Target, an AMP-binding enzyme from Providencia vermicola: MESLLIDHPSIKDVSVVGIPDYLLGEKIKAYIITFSEEILTLQQIRKYLLDKSVVWHKLPDQIEVVSSFEYTLVGKINKKAIR

Starting binder: GLRERYERLLRSSLAERAALFDEILAANSIAPDLRARALEYIRDYLAATGRGSRRERRAFRRQGGEANPEVERQYYFYKTVQVLRVAVARQ

The two are predicted to dock like this:
Amino acid sequence: MESLLIDHPSIKDVSVVGIPDYLLGEKIKAYIITFSEEILTLQQIRKYLLDKSVVWHKLPDQIEVVSSFEYTLVGKINKKAIR
Amino acid sequence: GLRERYERLLRSSLAERAALFDEILAANSIAPDLRARALEYIRDYLAATGRGSRRERRAFRRQGGEANPEVERQYYFYKTVQVLRVAVARQ
Repeated sequence: MESLLIDHPSIKDVSVVGIPDYLLGEKIKAYIITFSEEILTLQQIRKYLLDKSVVWHKLPDQIEVVSSFEYTLVGKINKKAIR
Repeated sequence: GLRERYERLLRSSLAERAALFDEILAANSIAPDLRARALEYIRDYLAATGRGSRRERRAFRRQGGEANPEVERQYYFYKTVQVLRVAVARQ
């Protein structure tokens, strides 16, 4: 999913994480950095991914547009999780 | 029972779905937390179909749902089905 999202013309960088959900097991959240101040909506992302043949259960349940990601000492992107 | 209604929902046409959701939610066999989650998705589903309260339809528009209402309708139908599958499995 990240490889498809990074190809979107408005997306500069993306990180997709699983958020625990005690009823459904897991929800999918995408943290997105955009190239501009354009508003990119969850609904636009879902349509983009469906047009790329992503299955319904892999579509993001949430997005958050952020200005930057934090990095760990080992070089991995630190991801904020919403619970 | 709940399994039979769930299976009818899986085979349902677009026209039937709202009534089936009402039948399923009226049954007292669903755990309260699963019922509440299903109601959230059903409200969004109804808003995407042009149904639901004025407040719900306004909220759907504020989220940007009007751009692709058919996509959002299908997404929320799938999410509702996921919740109900869990509810059936717990019986």

All structures and binding outcomes here are computed predictions, not measurements.

Q: The first parent, meaning the best design so far, is the starting binder. Its Leu34 rests on target Leu23, while its Glu4 has no stable target contact. Is the predicted effect of p.Glu4Ala + p.Leu34Val on affinity positive, negative, or null?

A: Positive, and this design becomes the parent. Val34 only grazes Leu23, Ala4 stays off the interface, and binder Asp33 shifts from target Leu23 to Tyr22. The shorter valine may let its helix settle differently, but neither swap is tested alone.

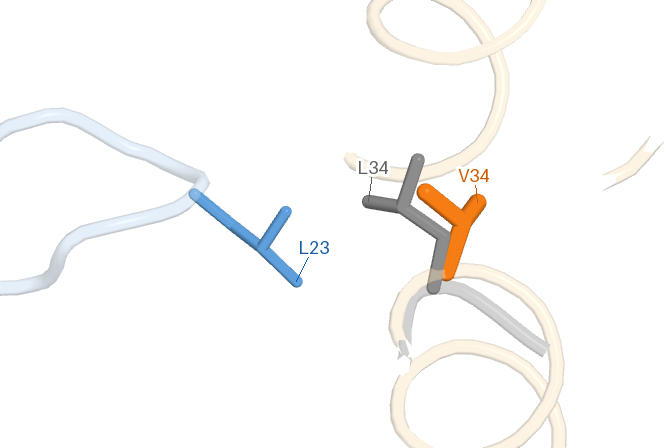
p.Leu34Val beside target Leu23, with the old side chain gray, the new one orange and the target blue. These views use one predicted model apiece and draw its polar contacts as dashes; the discussion ignores those that don't recur across predictions.

Q: Binder Val81, in helix 5, makes no lasting contact with the target. Would you expect p.Val81Ile to help this binder engage it?

A: No, predicted engagement is about the same, and the parent stays. Ile81 also finds no partner, so the extra carbon probably matters little.

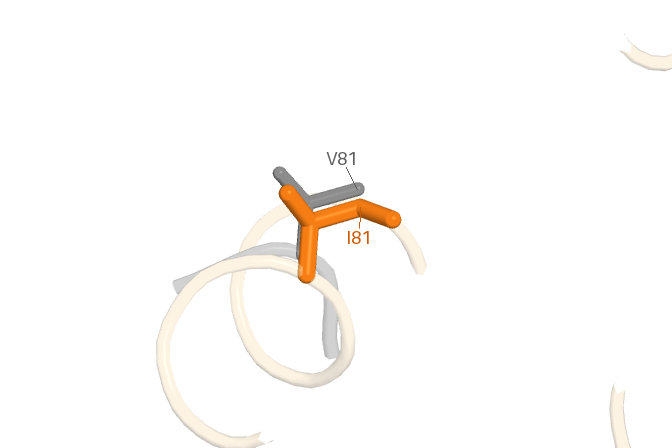
p.Val81Ile, with no target residue near enough to draw.

Q: Binder Arg37 forms a salt bridge with target Asp21, leans on Leu23 and lies near the like-charged Lys27. Binder Gly65 brushes target Gln43, Asn68 meets target Lys47, and Lys79 pairs with target Asp61. Could you say whether p.Arg37Ile + p.Gly65His + p.Asn68Gln + p.Lys79Ile is favourable for binding?

A: No, it is predicted to be very unfavourable. No reliable bound arrangement emerges. Isoleucine cannot pair with either aspartate, a plausible cause, although the loop swaps may contribute.

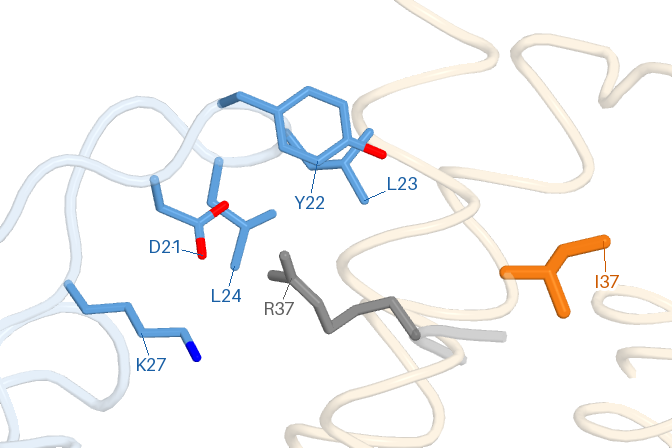
p.Arg37Ile overlaid on the parent's pose, near target Asp21, Leu23 and Lys27.

Q: Binder Tyr75 hydrogen-bonds to target Arg46 and Asp61 and lies against Arg46, Trp56 and Leu59. Binder Lys79 pairs with Asp61 too, and Gln82 skims target Leu24 and His57. What is your call on p.Tyr75Arg + p.Lys79Arg + p.Gln82Asn: keep, cut, or indifferent?

A: Cut; modelled binding worsens sharply. The binder cannot be placed with confidence. Arg75 would replace an aromatic ring with a positive charge beside target Arg46, which may explain part of the loss.

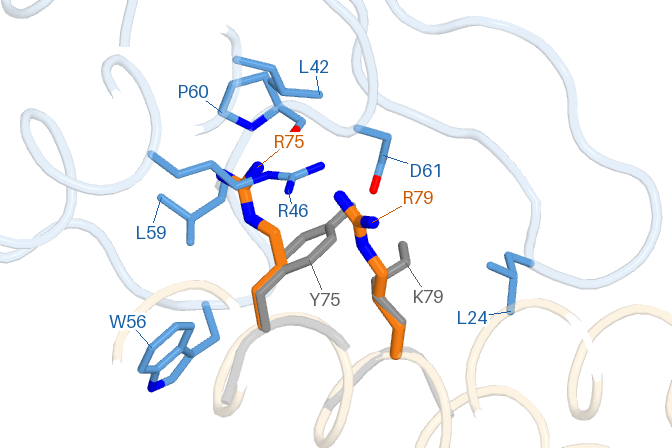
p.Tyr75Arg + p.Lys79Arg overlaid on the parent's pose, near target Arg46, Trp56 and Asp61.

Q: Binder Val34 grazes target Leu23, Arg37 pairs with target Asp21, Tyr41 brushes target Leu24 and Lys27, and Gln82 skims target Leu24 and His57. Is the predicted effect of p.Val34Leu + p.Arg37Glu + p.Tyr41Asn + p.Gln82Asn on affinity positive, negative, or null?

A: Strongly negative, with no dependable complex. The starting binder tolerates Leu34, so a likelier culprit among these swaps is Glu37, whose negative charge would repel Asp21.

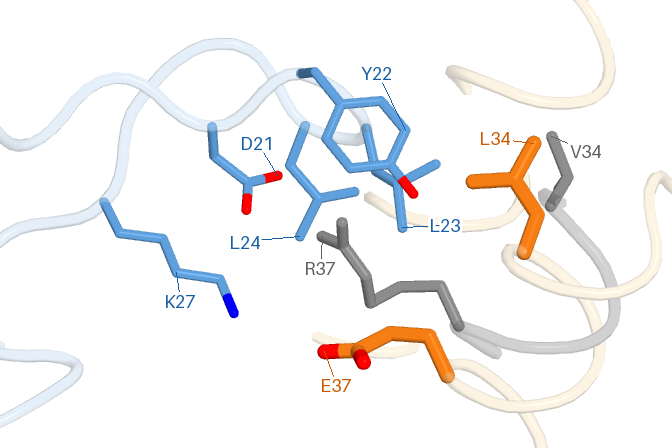
p.Arg37Glu + p.Val34Leu near target Asp21, Tyr22 and Leu23.

Q: Binder Asn68 and Val71 touch target Lys47, with Val71 also on target Leu50. Binder Glu72 meets target Gln43 and salt-bridges to Arg46, while Tyr75 covers the target patch around Trp56. Would you expect p.Asn68Gln + p.Val71Gly + p.Glu72Ala + p.Tyr75Asn to help engagement?

A: No, it is expected to hinder engagement severely. The binder's position becomes uncertain. Together the swaps strip away nonpolar surface and a charge pair, and glycine may loosen helix 5.

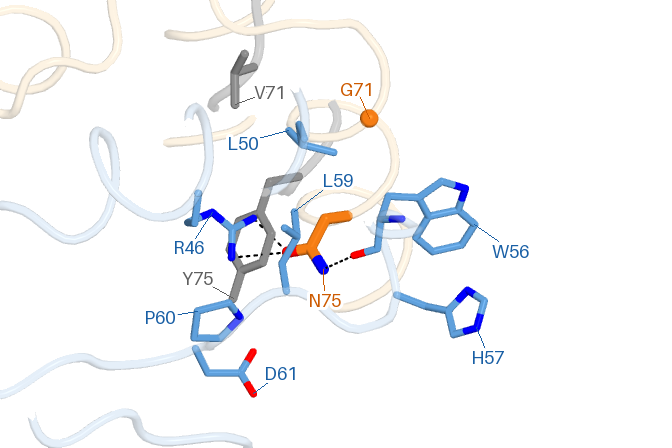
p.Tyr75Asn + p.Val71Gly near target Arg46, Leu50 and Trp56.

Q: Binder Asn68 touches target Lys47, Gln74 rests on target Trp56, Tyr75 hydrogen-bonds to target Arg46 and Asp61, and Gln82 skims target Leu24 and His57. Could you say whether p.Asn68Leu + p.Gln74Gly + p.Tyr75Phe + p.Gln82Glu is favourable for binding?

A: Yes, it is predicted to be favourable, giving a new parent. Phe75 gives up the hydrogen bonds but nestles against target Arg46, Trp56, Leu59, Pro60 and Asp61. Glu82 settles on His57, Gly74 scarcely reaches Trp56, and Leu68 meets target Gln43. Gln43 also gains a backbone hydrogen bond with binder Gln63 and a hydrogen bond with binder Glu72. A closer overall fit may outweigh the lost hydroxyl, though no single swap can take the credit.

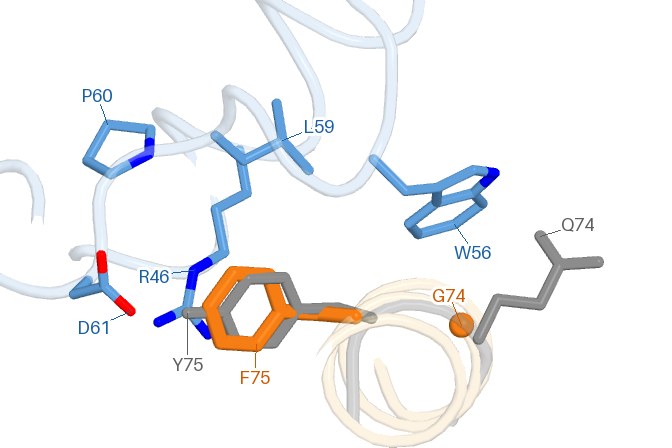
p.Tyr75Phe + p.Gln74Gly near target Arg46, Trp56, Leu59, Pro60 and Asp61.

Q: Binder Arg37 pairs with target Asp21, Gly64 brushes target Gln43, and Tyr78 lies on target Trp56. What is your call on p.Arg37Lys + p.Gly64Asn + p.Tyr78Trp: keep, cut, or indifferent?

A: Cut; computed binding worsens. Lys37 and Trp78 retain their predecessors' partners. Asn64 hydrogen-bonds to Gln43, but the bonds from binder Gln63 and Glu72 to that residue disappear, possibly a poor trade.

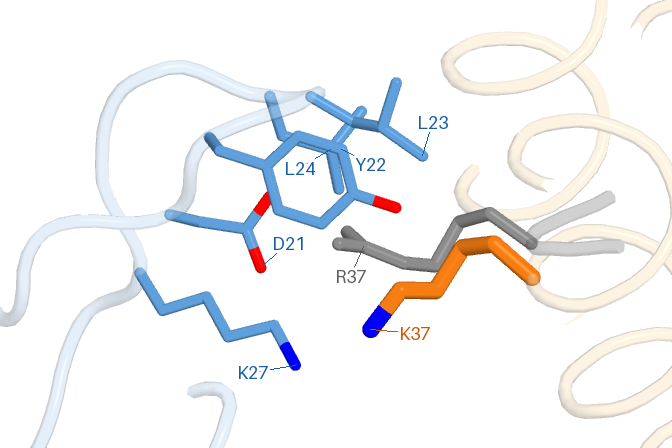
p.Arg37Lys near target Asp21, Leu23 and Lys27.

Q: Binder Tyr41 lightly touches target Leu24, Lys27 and Asp61, and binder Val71 sits against target Arg46, Lys47 and Leu50. Is the predicted effect of p.Tyr41Glu + p.Val71Ile on affinity positive, negative, or null?

A: Strongly negative, and no trustworthy placement results. Glu41 might repel Asp61, or Ile71 might overfill a snug site; this design cannot separate the two.

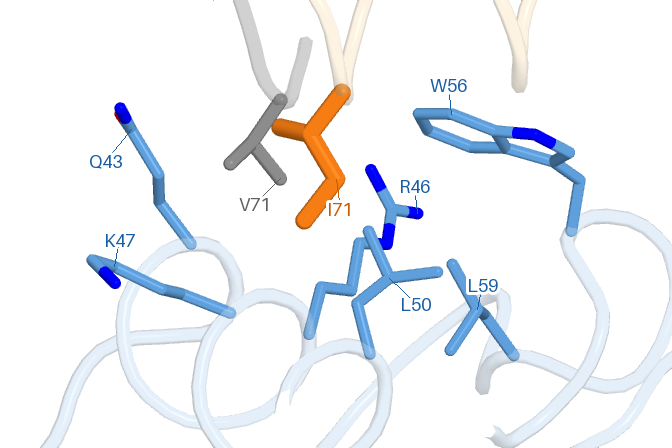
p.Val71Ile near target Arg46, Lys47 and Leu50.

Q: Binder Tyr41 grazes target Leu24, Lys27 and Asp61, Gln63 has a backbone hydrogen bond with target Gln43, and Arg90 just reaches target Leu23. Would you expect p.Tyr41Trp + p.Gln63Lys + p.Arg90Lys to help engagement?

A: No, predicted engagement falls steeply. There is no convincing complex to inspect. Lysine can still make backbone bonds and keeps arginine's charge, so crowding by tryptophan is a reasonable guess.

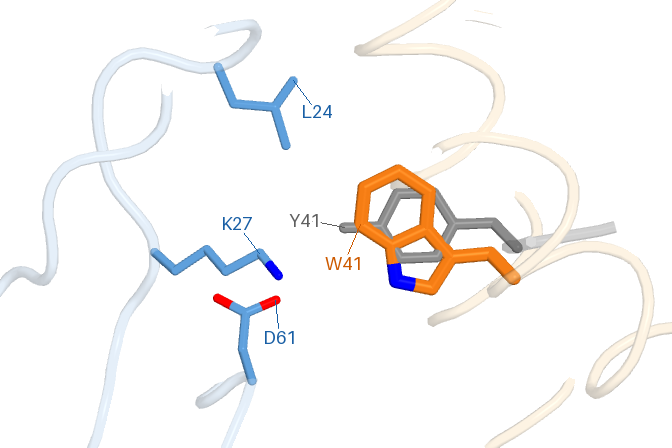
p.Tyr41Trp near target Leu24, Lys27 and Asp61.

Q: Binder Ser12 lies in a loop with no stable target contact. Could you say whether p.Ser12Ala is favourable for binding?

A: Yes, modelled binding improves, and this design becomes the parent. Ala12 also stays off the target, so contacts do not explain the gain.

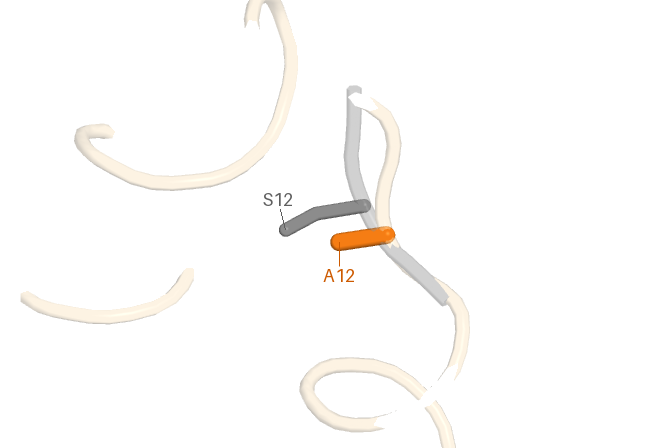
p.Ser12Ala, with no target residue close enough to show.

Q: Binder Leu39 in helix 3, Arg51 in a loop and Arg62 in helix 4 all lack steady target partners. What is your call on p.Leu39Arg + p.Arg51Ala + p.Arg62Asp: keep, cut, or indifferent?

A: Keep; predicted binding improves, and the swaps pass into the parent. None of the new residues holds a target contact. An effect on the binder's fold or overall charge is possible, but speculative.

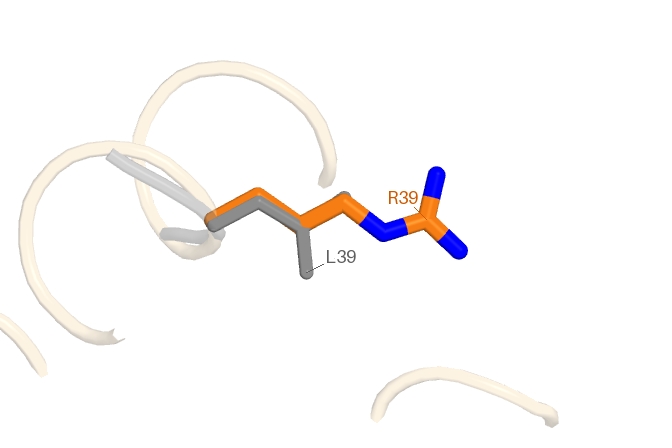
p.Leu39Arg, with no target residue in drawing range.

Q: Binder Gly64, in a loop, brushes target Gln43. Is the predicted effect of p.Gly64Glu on affinity positive, negative, or null?

A: Strongly negative. Glu64 presses on Gln43 and binder Tyr78 gains target His57, but Gln43 loses its hydrogen bonds with binder Gln63 and Glu72, and Phe75 leaves target Pro60. The same bonds vanish in the Asn64 design, suggesting that this loop needs glycine's small size or backbone freedom.

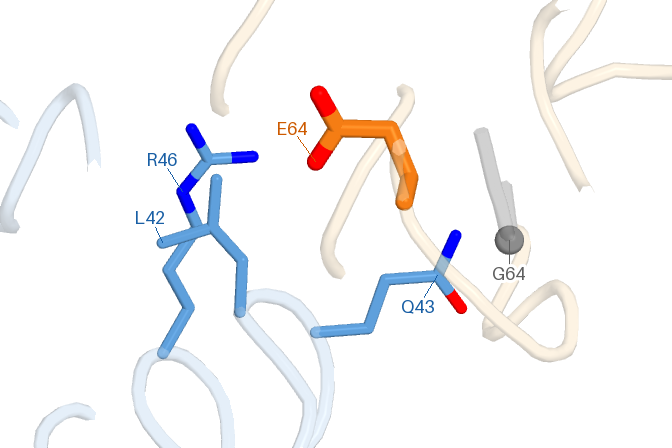
p.Gly64Glu near target Leu42, Gln43 and Arg46.

Q: Binder Leu68 rests on target Gln43 and Lys47, and binder Phe75 on target Arg46, Trp56, Leu59, Pro60 and Asp61. Would you expect p.Leu68Tyr + p.Phe75Leu to help engagement?

A: No, it is expected to hinder engagement greatly. Tyr68 adds target Gln44 and binder Tyr78 adds target His57, yet Leu75 retains only Arg46. Leucine probably cannot span the patch that the ring covers, though Tyr68 may share the blame.

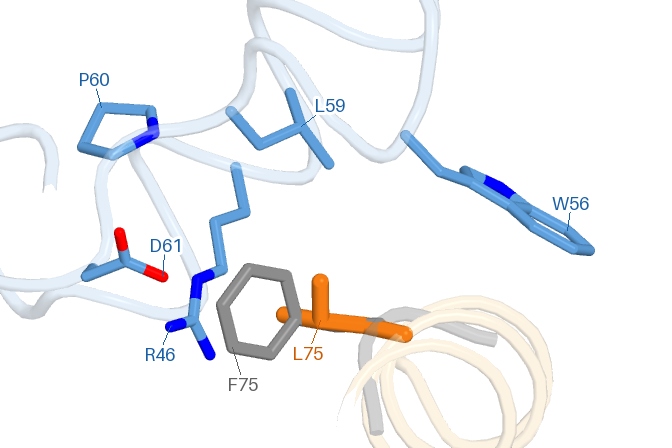
p.Phe75Leu near target Arg46, Trp56 and Leu59.

Q: Binder Gly65 skims target Gln43, and binder Glu82 lies against target His57. Could you say whether p.Gly65Gln + p.Glu82Tyr is favourable for binding?

A: No, the prediction is very unfavourable. The bound arrangement is unresolved. Glutamine may restrict the loop, or bulky, neutral tyrosine may suit His57 less well than glutamate does.

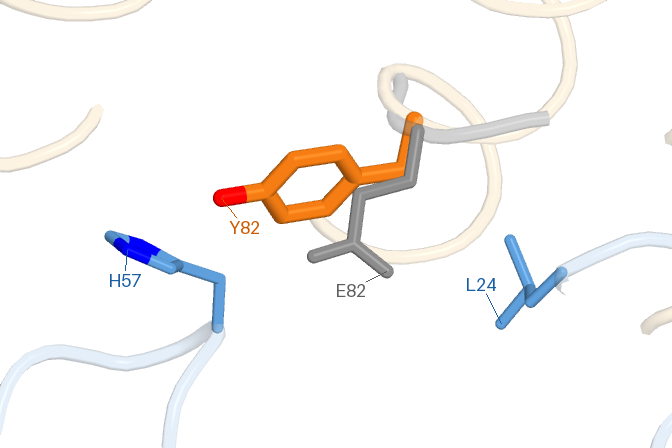
p.Glu82Tyr near target Leu24 and His57.

Q: Binder Phe75 spans target Arg46, Trp56, Leu59, Pro60 and Asp61, while binder Glu82 meets target His57. What is your call on p.Phe75Tyr + p.Glu82Gln: keep, cut, or indifferent?

A: Cut; computed binding worsens sharply with these starting residues restored. Tyr75 keeps Arg46 and Trp56 and hydrogen-bonds to Asp61, but loses Leu59 and Pro60. Gln82 only grazes target Leu24 and His57. The regained bond apparently cannot offset looser packing or the lost charge, and either swap could be responsible.

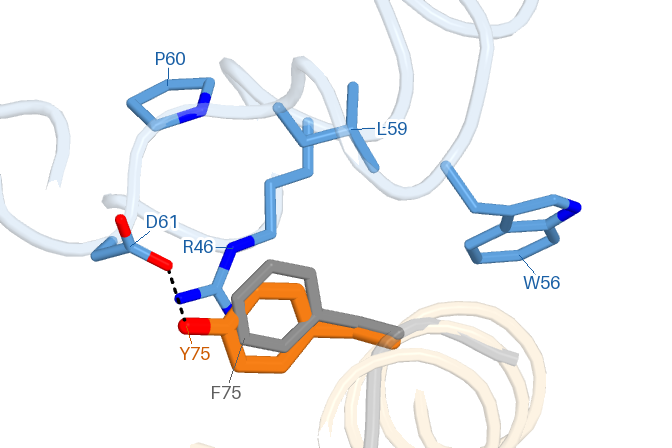
p.Phe75Tyr near target Arg46, Trp56, Leu59, Pro60 and Asp61.

Q: Binder Val71 sits against target Arg46, Lys47 and Leu50, Gly74 just reaches target Trp56, and Phe75 covers the patch around target Leu59. Is the predicted effect of p.Val71Tyr + p.Gly74Phe + p.Phe75Val on affinity positive, negative, or null?

A: Strongly negative, with no credible placement. Rings at 71 and 74 may hold helix 5 away from the target, while valine is probably too short to replace Phe75.

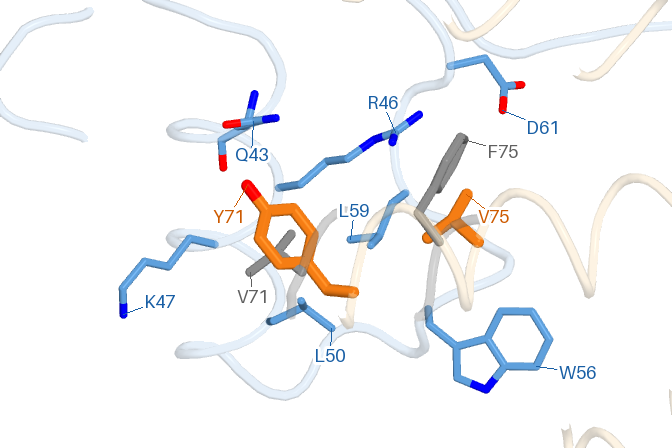
p.Phe75Val + p.Val71Tyr near target Arg46, Lys47, Leu50 and Trp56.

The best design overall carries p.Glu4Ala + p.Ser12Ala + p.Leu34Val + p.Leu39Arg + p.Arg51Ala + p.Arg62Asp + p.Asn68Leu + p.Gln74Gly + p.Tyr75Phe + p.Gln82Glu. It is predicted to bind far better than the starting binder, through a confidently modelled interface.

Its sequence: GLRARYERLLRASLAERAALFDEILAANSIAPDVRARAREYIRDYLAATGAGSRRERRAFRDQGGEALPEVERGFYFYKTVEVLRVAVARQ

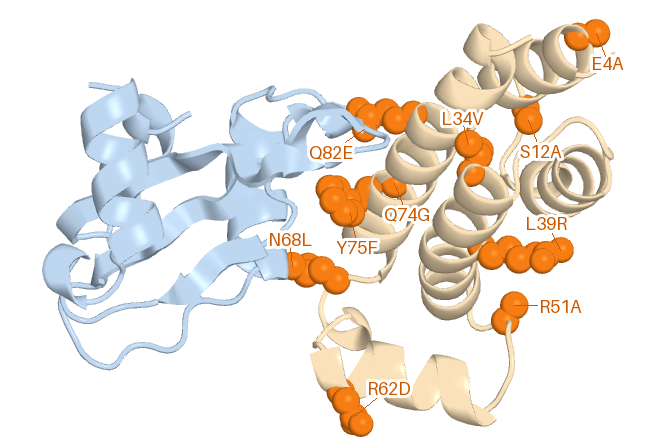
The final complex, with the target pale blue, the binder pale orange and side chains that differ from the start as orange spheres.

The predictions favour a binder whose helix 5 carries most of the interface. It offers phenylalanine at 75 to target Arg46, Trp56, Leu59, Pro60 and Asp61, a compact valine at 71 to target Arg46, Lys47 and Leu50, and tyrosine at 78 to Trp56. Complementary charges surround this core: binder Arg37, Glu72 and Lys79 pair with target Asp21, Arg46 and Asp61, respectively. At the edges, binder Asp33, Glu82, Val83 and Val86 meet target Tyr22, His57, Leu24 and Leu23, in that order. Binder Leu68 covers target Gln43 and Lys47, and glycine at 64 appears to preserve the hydrogen bonds to Gln43.

The clearest thing to avoid is glutamate at binder position 64. Combined swaps also argue, less directly, against losing the ring at 75, removing or reversing the paired charges, enlarging Val71, or replacing Tyr41 or Gly65. Positions outside the interface deserve attention too, since swaps there can improve predicted binding without making a contact of their own.